# Mutating an antibody Fv against a DUF465 domain-containing protein

Target, a DUF465 domain-containing protein from Pseudomonadota: MLEHHPLVKEFPEHAETIHNLKETDNHFHKLFNEYETLDKEIFRIEANQEAVTDHDLTNLKKQRRRVKDMLYNQVLQTKEVV

Starting Fv: VH: EVQLVESGGGLVQPGGSLRLSCAASEFTFRLYNMSWVRQAPGKGLEWVSVIDMEGSTQYADSVKGRFTISRDNSKNTLYLQMNSLRAEDTGVYYCARSTVYTIDYWGQGTLVTVSS VL: DIQMTQSPSSLSASVGDRVTITCQASQDISKFLNWYQQKPGKAPKLLIFDASTLQTGVPSRFSASGSGTDFTFTISSLQPEDIATYYCHQLYDYPYTFGQGTRLEIK

Predicted structure:
Amino acid sequence: MLEHHPLVKEFPEHAETIHNLKETDNHFHKLFNEYETLDKEIFRIEANQEAVTDHDLTNLKKQRRRVKDMLYNQVLQTKEVV
Amino acid sequence: EVQLVESGGGLVQPGGSLRLSCAASEFTFRLYNMSWVRQAPGKGLEWVSVIDMEGSTQYADSVKGRFTISRDNSKNTLYLQMNSLRAEDTGVYYCARSTVYTIDYWGQGTLVTVSS
Amino acid sequence: DIQMTQSPSSLSASVGDRVTITCQASQDISKFLNWYQQKPGKAPKLLIFDASTLQTGVPSRFSASGSGTDFTFTISSLQPEDIATYYCHQLYDYPYTFGQGTRLEIK
């Protein structure tokens, strides 16, 4: 079964940090929303087997990966300061 | 190859209105954010607006309340409704395809002239 | 708003020269910085994204580096076809601002 990849499920050990950053950091909140939009759309395409080009689907997955990496790095940097 | 073709530019008097269109082809339109960027004659680039895949919008302060970005995914078309036009809105308006980290393809632009 | 300041505003250089343009952000923008080339009468073209990654099809004489607030764009050996205005552009936060541009001419 295809699954969504919510950020909290990708990094369960960081759930509290993710929640705090989402509420306190506007840039993190923006990236978090962009991640969720990308993840939802990728799931919809794959679940419905939509006829999109491989290039377009690959580009969405690259964007999701890029945003995920940026969110993760900010989580690690926040924990490092504490 | 990604194609973006703007139309609807022209001469309009101050306080007037104009609607720009951008016809998109050769990519899956609904899967991209779309932007407008403008350039006054002899000047630099100015970001105007973006609309995301879910229809959420953002605007430069200089156009908030006057301009409305919209999209029709069934027609592969991006729009910019420009109201209360001013002389400083004069310029070439580019339709552009966006991702979360780029603006990667641009149309040729359409000229808007606001003059009495 | 995040302000982007380019230096210099214009320059002239000879074919074969190394050209360097800098861009400074008014706050930390991480690597959310792209470089565009605009030739006279044409639409802009993406050259570099994520501060340092070359777009497909862009010649290797173009390069860039930086993170945070200070960014550098370099043409290692200037060619006649590189006559253009170059812009930096941040996509860290709205509004997504451009630098004022650097006009490059061949001397």

The site was mostly helical. The heavy chain covered a hydrophobic patch (target I45, V52 and L60) bordered by acidic E41, E50 and D56, and reached target Q63 and V67. The light chain faced target H27, K30, R66 and M70. Numbering is sequential along each chain.

All structures and outcomes here were predicted by computer, and nothing was measured. Each design was made from, and compared with, the template, meaning the best design up to that point.

## Design 1: heavy-chain T28A and R30I, light-chain Y96N

Heavy-chain T28 hydrogen-bonded to target D56, heavy-chain R30 formed salt bridges with target E41 and E50, and light-chain Y96 hydrogen-bonded to target K30. With T28A, R30I and Y96N, the Fv ended up binding far worse in the prediction. A28 kept the backbone bond to D56 but lost the side-chain bond, while I30 and N96 made no lasting contact. The lost polar pairings probably mattered, though their shares could not be separated.

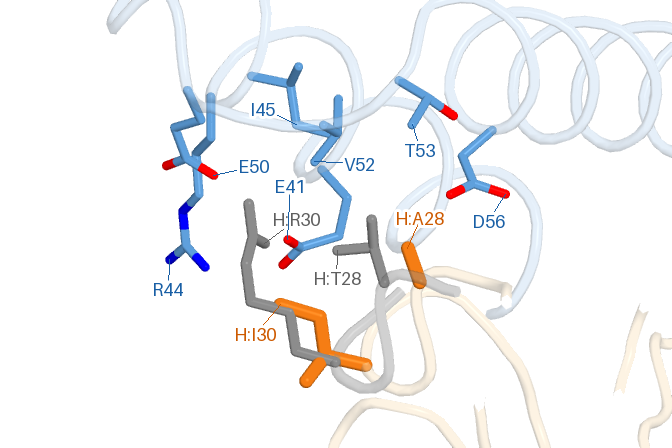
Heavy-chain R30I and T28A near target E41, E50 and D56, with old side chains gray, new ones orange and target residues blue. Here and below, any dashes link polar atoms that lie close in one sampled model; the text follows the consensus of the predictions, so the two can differ.

## Design 2: heavy-chain E54L and T99E, light-chain L91Y

Heavy-chain E54 bonded to target T37 and K40, heavy-chain T99 lay against target Q63, and the light-chain L91 backbone bonded to target K30. This variant was predicted to be about as effective a binder as the template, which was kept. L54 retained only packing against T37, while E99 added hydrogen bonds to target N59, Q63 and R66, and Y91 also bonded to R66. These gains may have been offset by bonds lost at position 54 and elsewhere.

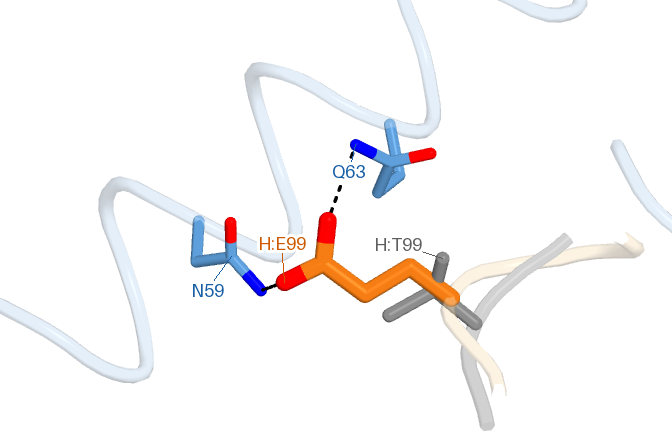
Heavy-chain T99E beside target N59 and Q63.

## Design 3: heavy-chain T28Y, light-chain D50Q and Y92N

Heavy-chain T28 bonded to target D56, light-chain D50 paired with target R66, and light-chain Y92 contacted target H27 and K30. Introduced together, the mutations greatly impaired predicted binding. The Fv could not be placed reliably on the target. Losing a salt bridge and an aromatic surface was a plausible cause, but no mutation could be singled out.

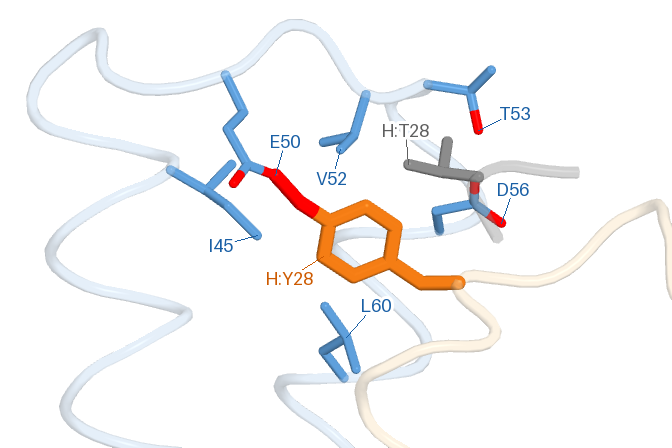
Heavy-chain T28Y near target E50, V52 and D56.

## Design 4: heavy-chain T99D

Heavy-chain T99, in CDR-H3, rested against target Q63. With T99D alone, modelled binding ended up far worse. No dependable complex emerged, so there were no contacts to explain the drop. Negative charge alone seemed an insufficient reason, since design 2 had tolerated glutamate here.

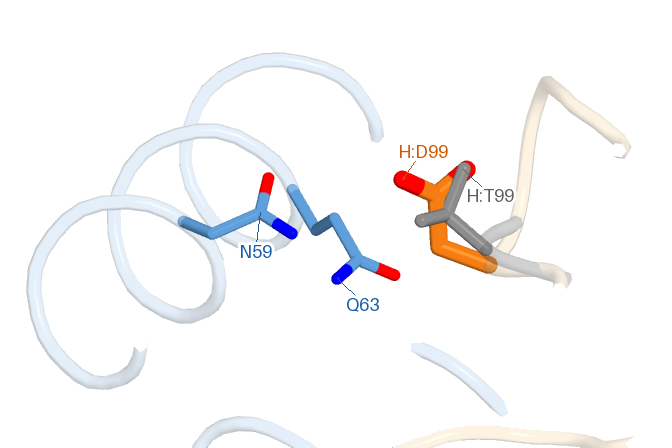
Heavy-chain T99D laid onto the template's pose, beside target N59 and Q63.

## Design 5: heavy-chain R30M

Heavy-chain R30, in CDR-H1, paired with target E41 and E50 while lying near the like-charged target R44. The R30M variant was a far weaker predicted binder than the template, and its placement was uncertain. Methionine is long and flexible but uncharged, so attraction to the glutamates probably outweighed any repulsion from R44.

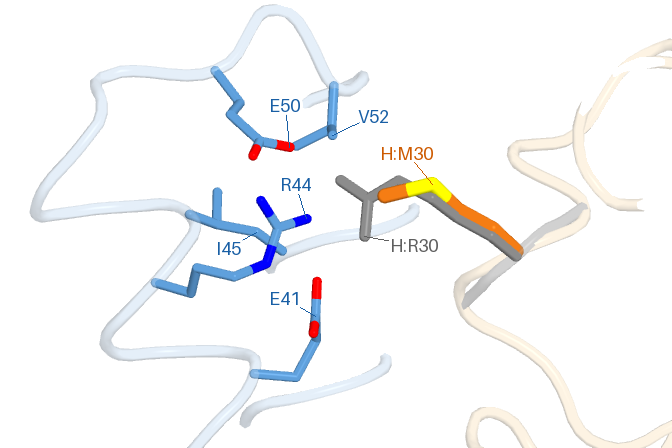
Heavy-chain R30M laid onto the template's pose, near target E41, R44 and E50.

## Design 6: light-chain Y92E

Light-chain Y92, in CDR-L3, leaned on target H27 and bonded through its backbone to target H27 and K30. When introduced, Y92E impaired computed binding. E92 still touched H27 and added a side-chain hydrogen bond to it, but the backbone bond to K30 disappeared, and light-chain F32 lost contact with target L31. An aromatic ring probably seated this loop better than a carboxylate did.

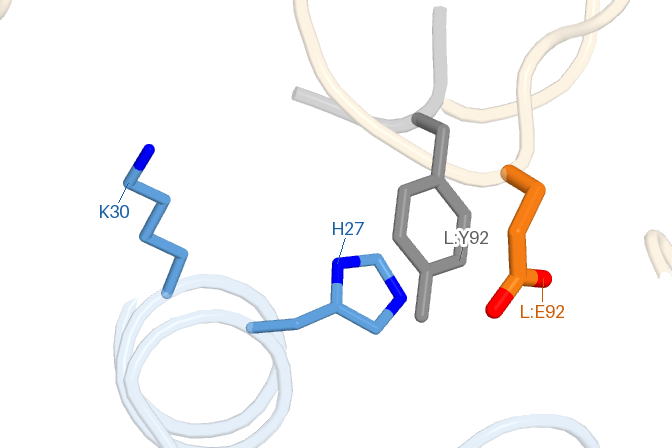
Light-chain Y92E beside target H27 and K30.

## Design 7: heavy-chain R30Y and L31A, light-chain Y92D

Heavy-chain R30 paired with the target glutamates, and heavy-chain L31 nestled among target E41, I45, V52 and L60. Light-chain Y92 lay on target H27. After these mutations, the Fv was expected to bind far worse. No trustworthy arrangement was found. The loss of charge and ring echoed designs 5 and 6, and alanine may also have left the hydrophobic patch underfilled.

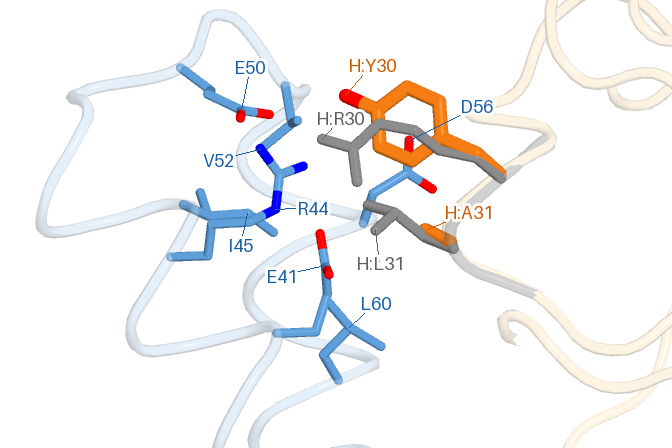
Heavy-chain R30Y and L31A laid onto the template's pose, near target E41, I45, E50 and L60.

## Design 8: heavy-chain R30S, Y32I and Y101L

In the heavy chain, R30 paired with target E41 and E50, Y32 hydrogen-bonded to target D56 and N59, and Y101 lay against target Q63 and R66. Relative to the template, this variant was modelled as a much weaker binder. Its position on the target was unresolved. Removing R30 might have sufficed, so the effects of Y32I and Y101L remained unknown.

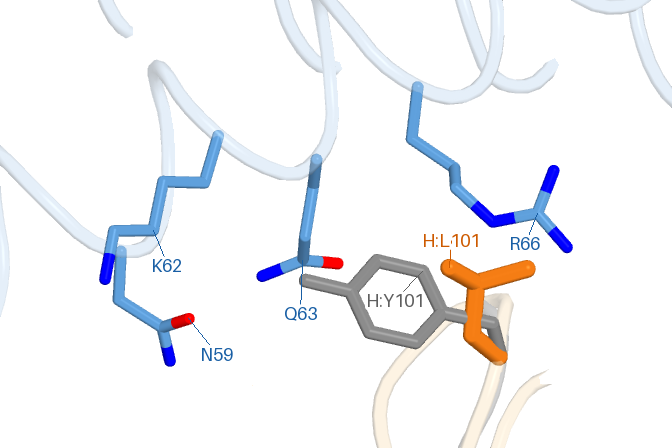
Heavy-chain Y101L laid onto the template's pose, near target Q63 and R66.

## Design 9: heavy-chain E54L and G55S, light-chain S52T

Heavy-chain E54, in CDR-H2, hydrogen-bonded to target T37 and formed a salt bridge with target K40. Heavy-chain G55 and light-chain S52 had no regular target partner. Together, the mutations improved predicted binding, and this design became the template.

L54 kept only packing against T37, and S55 and T52 stayed out of contact. Elsewhere, heavy-chain L31 gained packing with target D56, and light-chain D93 and Y96 with target H27 and K30 respectively, while some hydrogen bonds to D56 vanished. A subtle reseating may have helped, but E54L, also present in design 2, could not be credited alone.

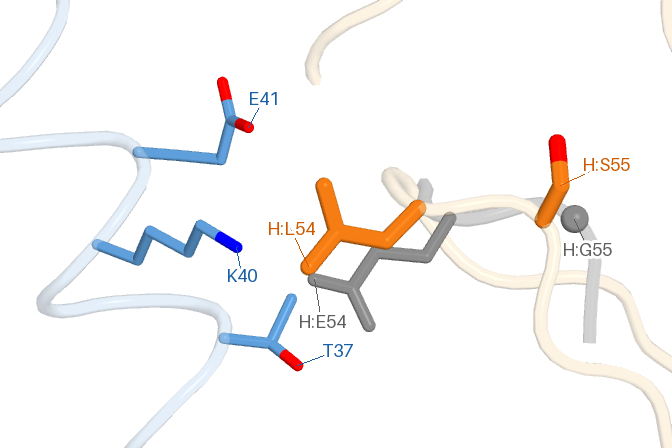
Heavy-chain E54L and G55S near target T37, K40 and E41.

## Design 10: heavy-chain Y101E, light-chain D93T and Y94K

Heavy-chain Y101 rested on target R66, light-chain D93 on target H27, and light-chain Y94 on target K30. With these replaced, predicted binding ended up far worse. E101 still touched R66, but T93 and K94 disengaged, and heavy-chain V100 lost its backbone bond to target Q63. Placing lysine beside K30 and removing both tyrosine rings were plausible costs.

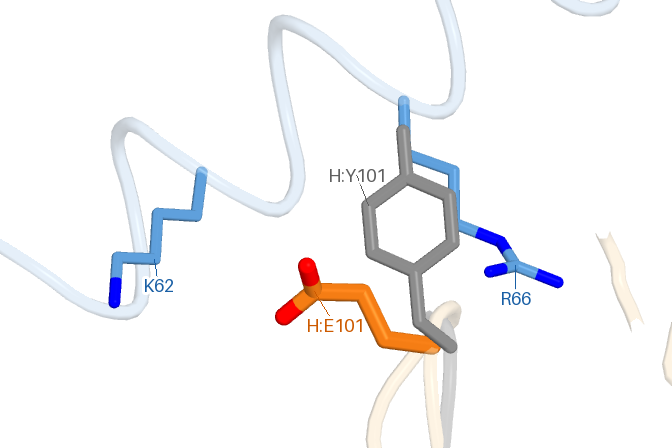
Heavy-chain Y101E near target K62 and R66, with the template laid onto the new pose.

## Design 11: heavy-chain T102S

Heavy-chain T102, in CDR-H3, had no consistent contact with the target. The T102S variant was a stronger predicted binder and became the template. S102 made no contact either, but heavy-chain V100 gained a backbone bond to target R66, and light-chain D93 bonded to the backbone of target H27. Removing a methyl group may have let nearby loops settle more favorably.

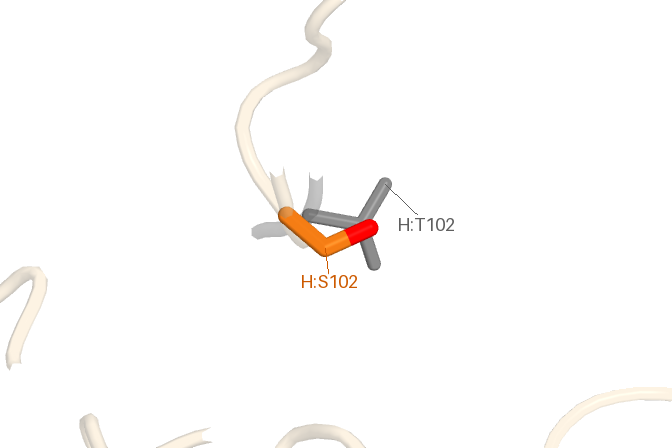
Heavy-chain T102S, with no target residue close enough to be drawn.

## Design 12: heavy-chain T99D, light-chain K31I and Y96D

Heavy-chain T99 touched target Q63, light-chain K31 had no stable contact, and light-chain Y96 lay against and hydrogen-bonded to target K30. When introduced, these mutations improved modelled binding, and all were carried forward.

D99 stayed against Q63, I31 grazed target M70, and D96 only brushed K30. Heavy-chain V100 lost its backbone bond to Q63. These contacts did not explain the gain, though a more negative light chain might have suited target K30 and R66. T99D had been very damaging in design 4, so its effect apparently depended on the surrounding sequence.

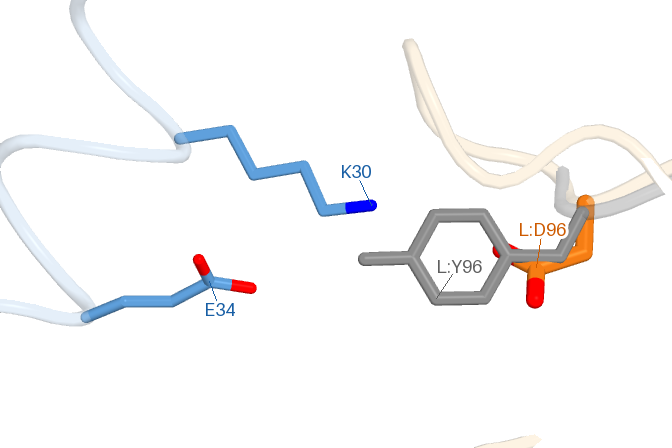
Light-chain Y96D near target K30 and E34.

## Design 13: heavy-chain Y32I and L54D, light-chain D93L

Heavy-chain Y32 only skimmed target N59, heavy-chain L54 lay on target T37 and K40, and light-chain D93 bonded to the backbone of target H27. The mutated Fv ended up with far worse computed binding. I32 lost contact, D54 bonded to T37 and paired with K40, and L93 touched target N26 and H27 without the hydrogen bond. Heavy-chain Y101 also left target Q63. The new salt bridge apparently could not offset the losses.

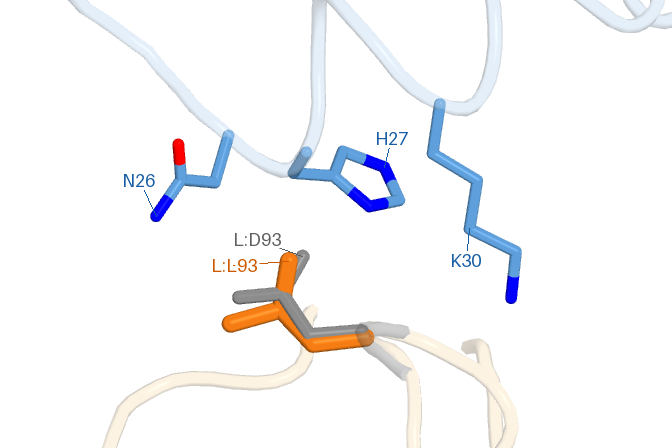
Light-chain D93L near target N26, H27 and K30.

## Design 14: heavy-chain V100H, light-chain Y92F and Y94V

Heavy-chain V100 sat among target E34, Q63 and V67, while light-chain Y92 and Y94 touched target H27 and K30 respectively. This variant was expected to be a far weaker binder than the template. H100 gained hydrogen bonds to E34 and Q63 and reached target L38, but left V67. F92 and V94 kept their partners. A bulkier polar residue may have fitted the valine's niche poorly, or V94 may have covered K30 less well.

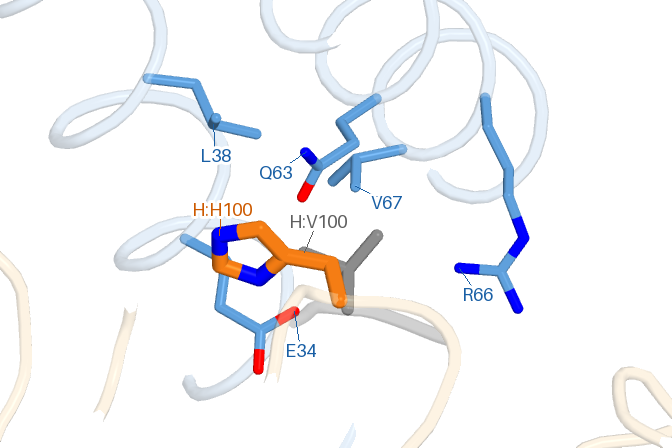
Heavy-chain V100H among target E34, L38, Q63 and V67.

## Design 15: heavy-chain T28F, light-chain D50S and L91K

Heavy-chain T28 bonded to target D56, light-chain D50 formed a salt bridge with target R66, and the light-chain L91 backbone bonded to target K30. Introducing the mutations impaired predicted binding. F28 moved to target V52, S50 offered R66 only a hydrogen bond, and K91 kept its backbone bond but brought positive charge near K30. Poorer charge matching was a likely cause.

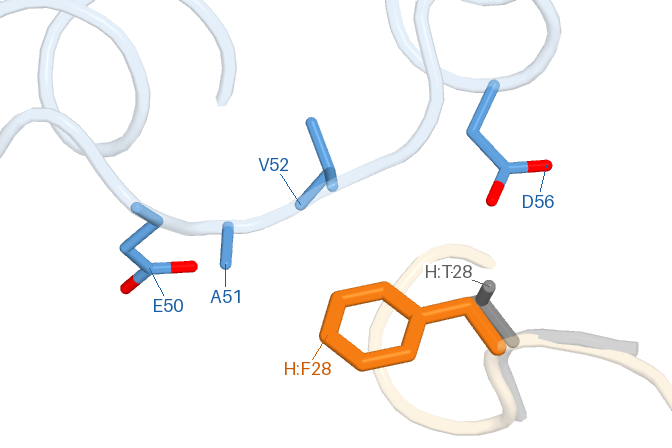
Heavy-chain T28F near target V52 and D56.

## Design 16: heavy-chain T28R

Heavy-chain T28, in CDR-H1, hydrogen-bonded to target D56. With T28R, the Fv was predicted to bind about as well as before, and the template stayed. R28 instead formed a salt bridge with target E50 and bonded to the backbone of target A51, apparently an even trade.

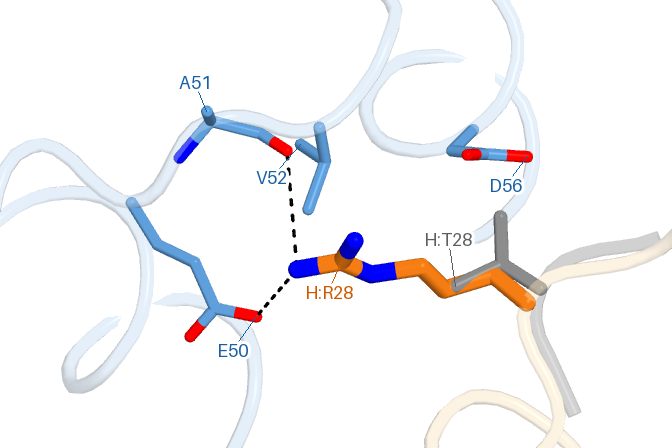
Heavy-chain T28R near target E50, A51 and D56.

## Design 17: heavy-chain D99T, light-chain S30G and Y92F

Heavy-chain D99 touched target Q63, light-chain S30 had no persistent contact, and light-chain Y92 lay on target H27. The variant was modelled as a roughly equally effective binder and was not adopted. T99 and F92 kept those contacts, G30 made none, and heavy-chain V100 regained its backbone bond to Q63. Unless effects cancelled, neither the D99 charge nor the Y92 hydroxyl mattered much, which pointed to the light-chain mutations for the gain in design 12.

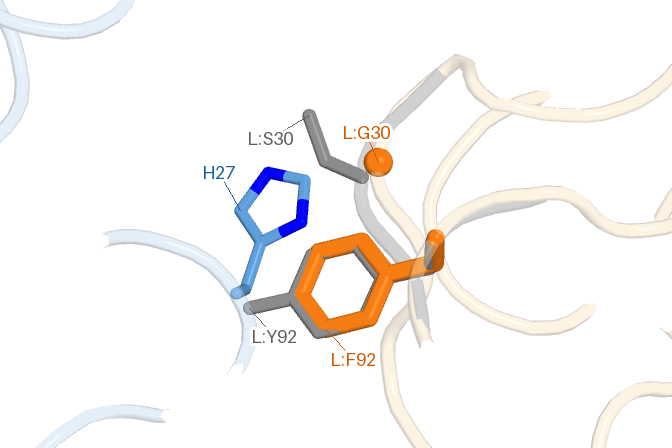
Light-chain Y92F and S30G with target H27.

## The final design

Design 12 was the best overall, with far better predicted binding than the starting Fv and a confidently modelled interface. It carried heavy-chain E54L, G55S, T99D and T102S, and light-chain K31I, S52T and Y96D.

Final Fv: VH: EVQLVESGGGLVQPGGSLRLSCAASEFTFRLYNMSWVRQAPGKGLEWVSVIDMLSSTQYADSVKGRFTISRDNSKNTLYLQMNSLRAEDTGVYYCARSDVYSIDYWGQGTLVTVSS VL: DIQMTQSPSSLSASVGDRVTITCQASQDISIFLNWYQQKPGKAPKLLIFDATTLQTGVPSRFSASGSGTDFTFTISSLQPEDIATYYCHQLYDYPDTFGQGTRLEIK

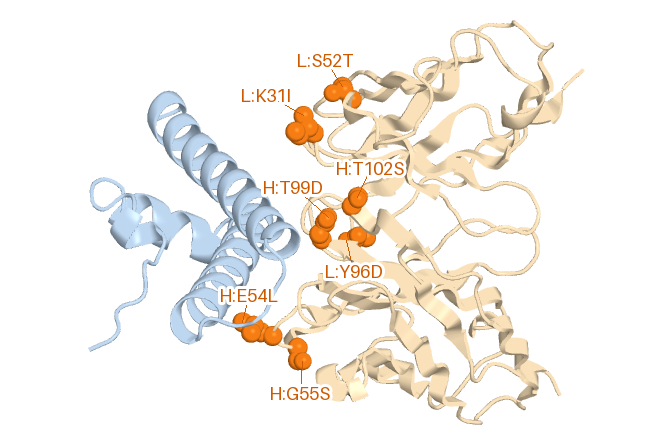
The whole final complex, with the target pale blue, the Fv pale orange and side chains that differ from the start as orange spheres.

## What the target wanted from a binder

In the heavy chain, the predictions favored arginine at position 30 facing target E50, and hydrophobic L31 and M53 around target L60. In CDR-H3 they favored compact, nonpolar V100 against target Q63 and V67, aromatic Y101 against target R66, and serine over threonine at 102. Position 28 accepted threonine or arginine, and the preference at 99 depended on context.

In the light chain, they favored acidic D50 opposite target R66, aromatic residues at 32, 92 and 94 around target H27 and K30, and D93 bonding to the H27 backbone. Of these preferences, only those at heavy-chain 28, 30, 99 and 102 and light-chain 92 were tested singly. The rest were inferred from contacts or combined mutations.

The predictions disfavored neutralizing heavy-chain R30, replacing the light-chain 92 ring with an acid, and combinations that put lysine near target K30 or removed the salt bridge to target R66. Extra hydrogen bonds were no guarantee of better predicted binding, while a small change outside the contact surface could improve it.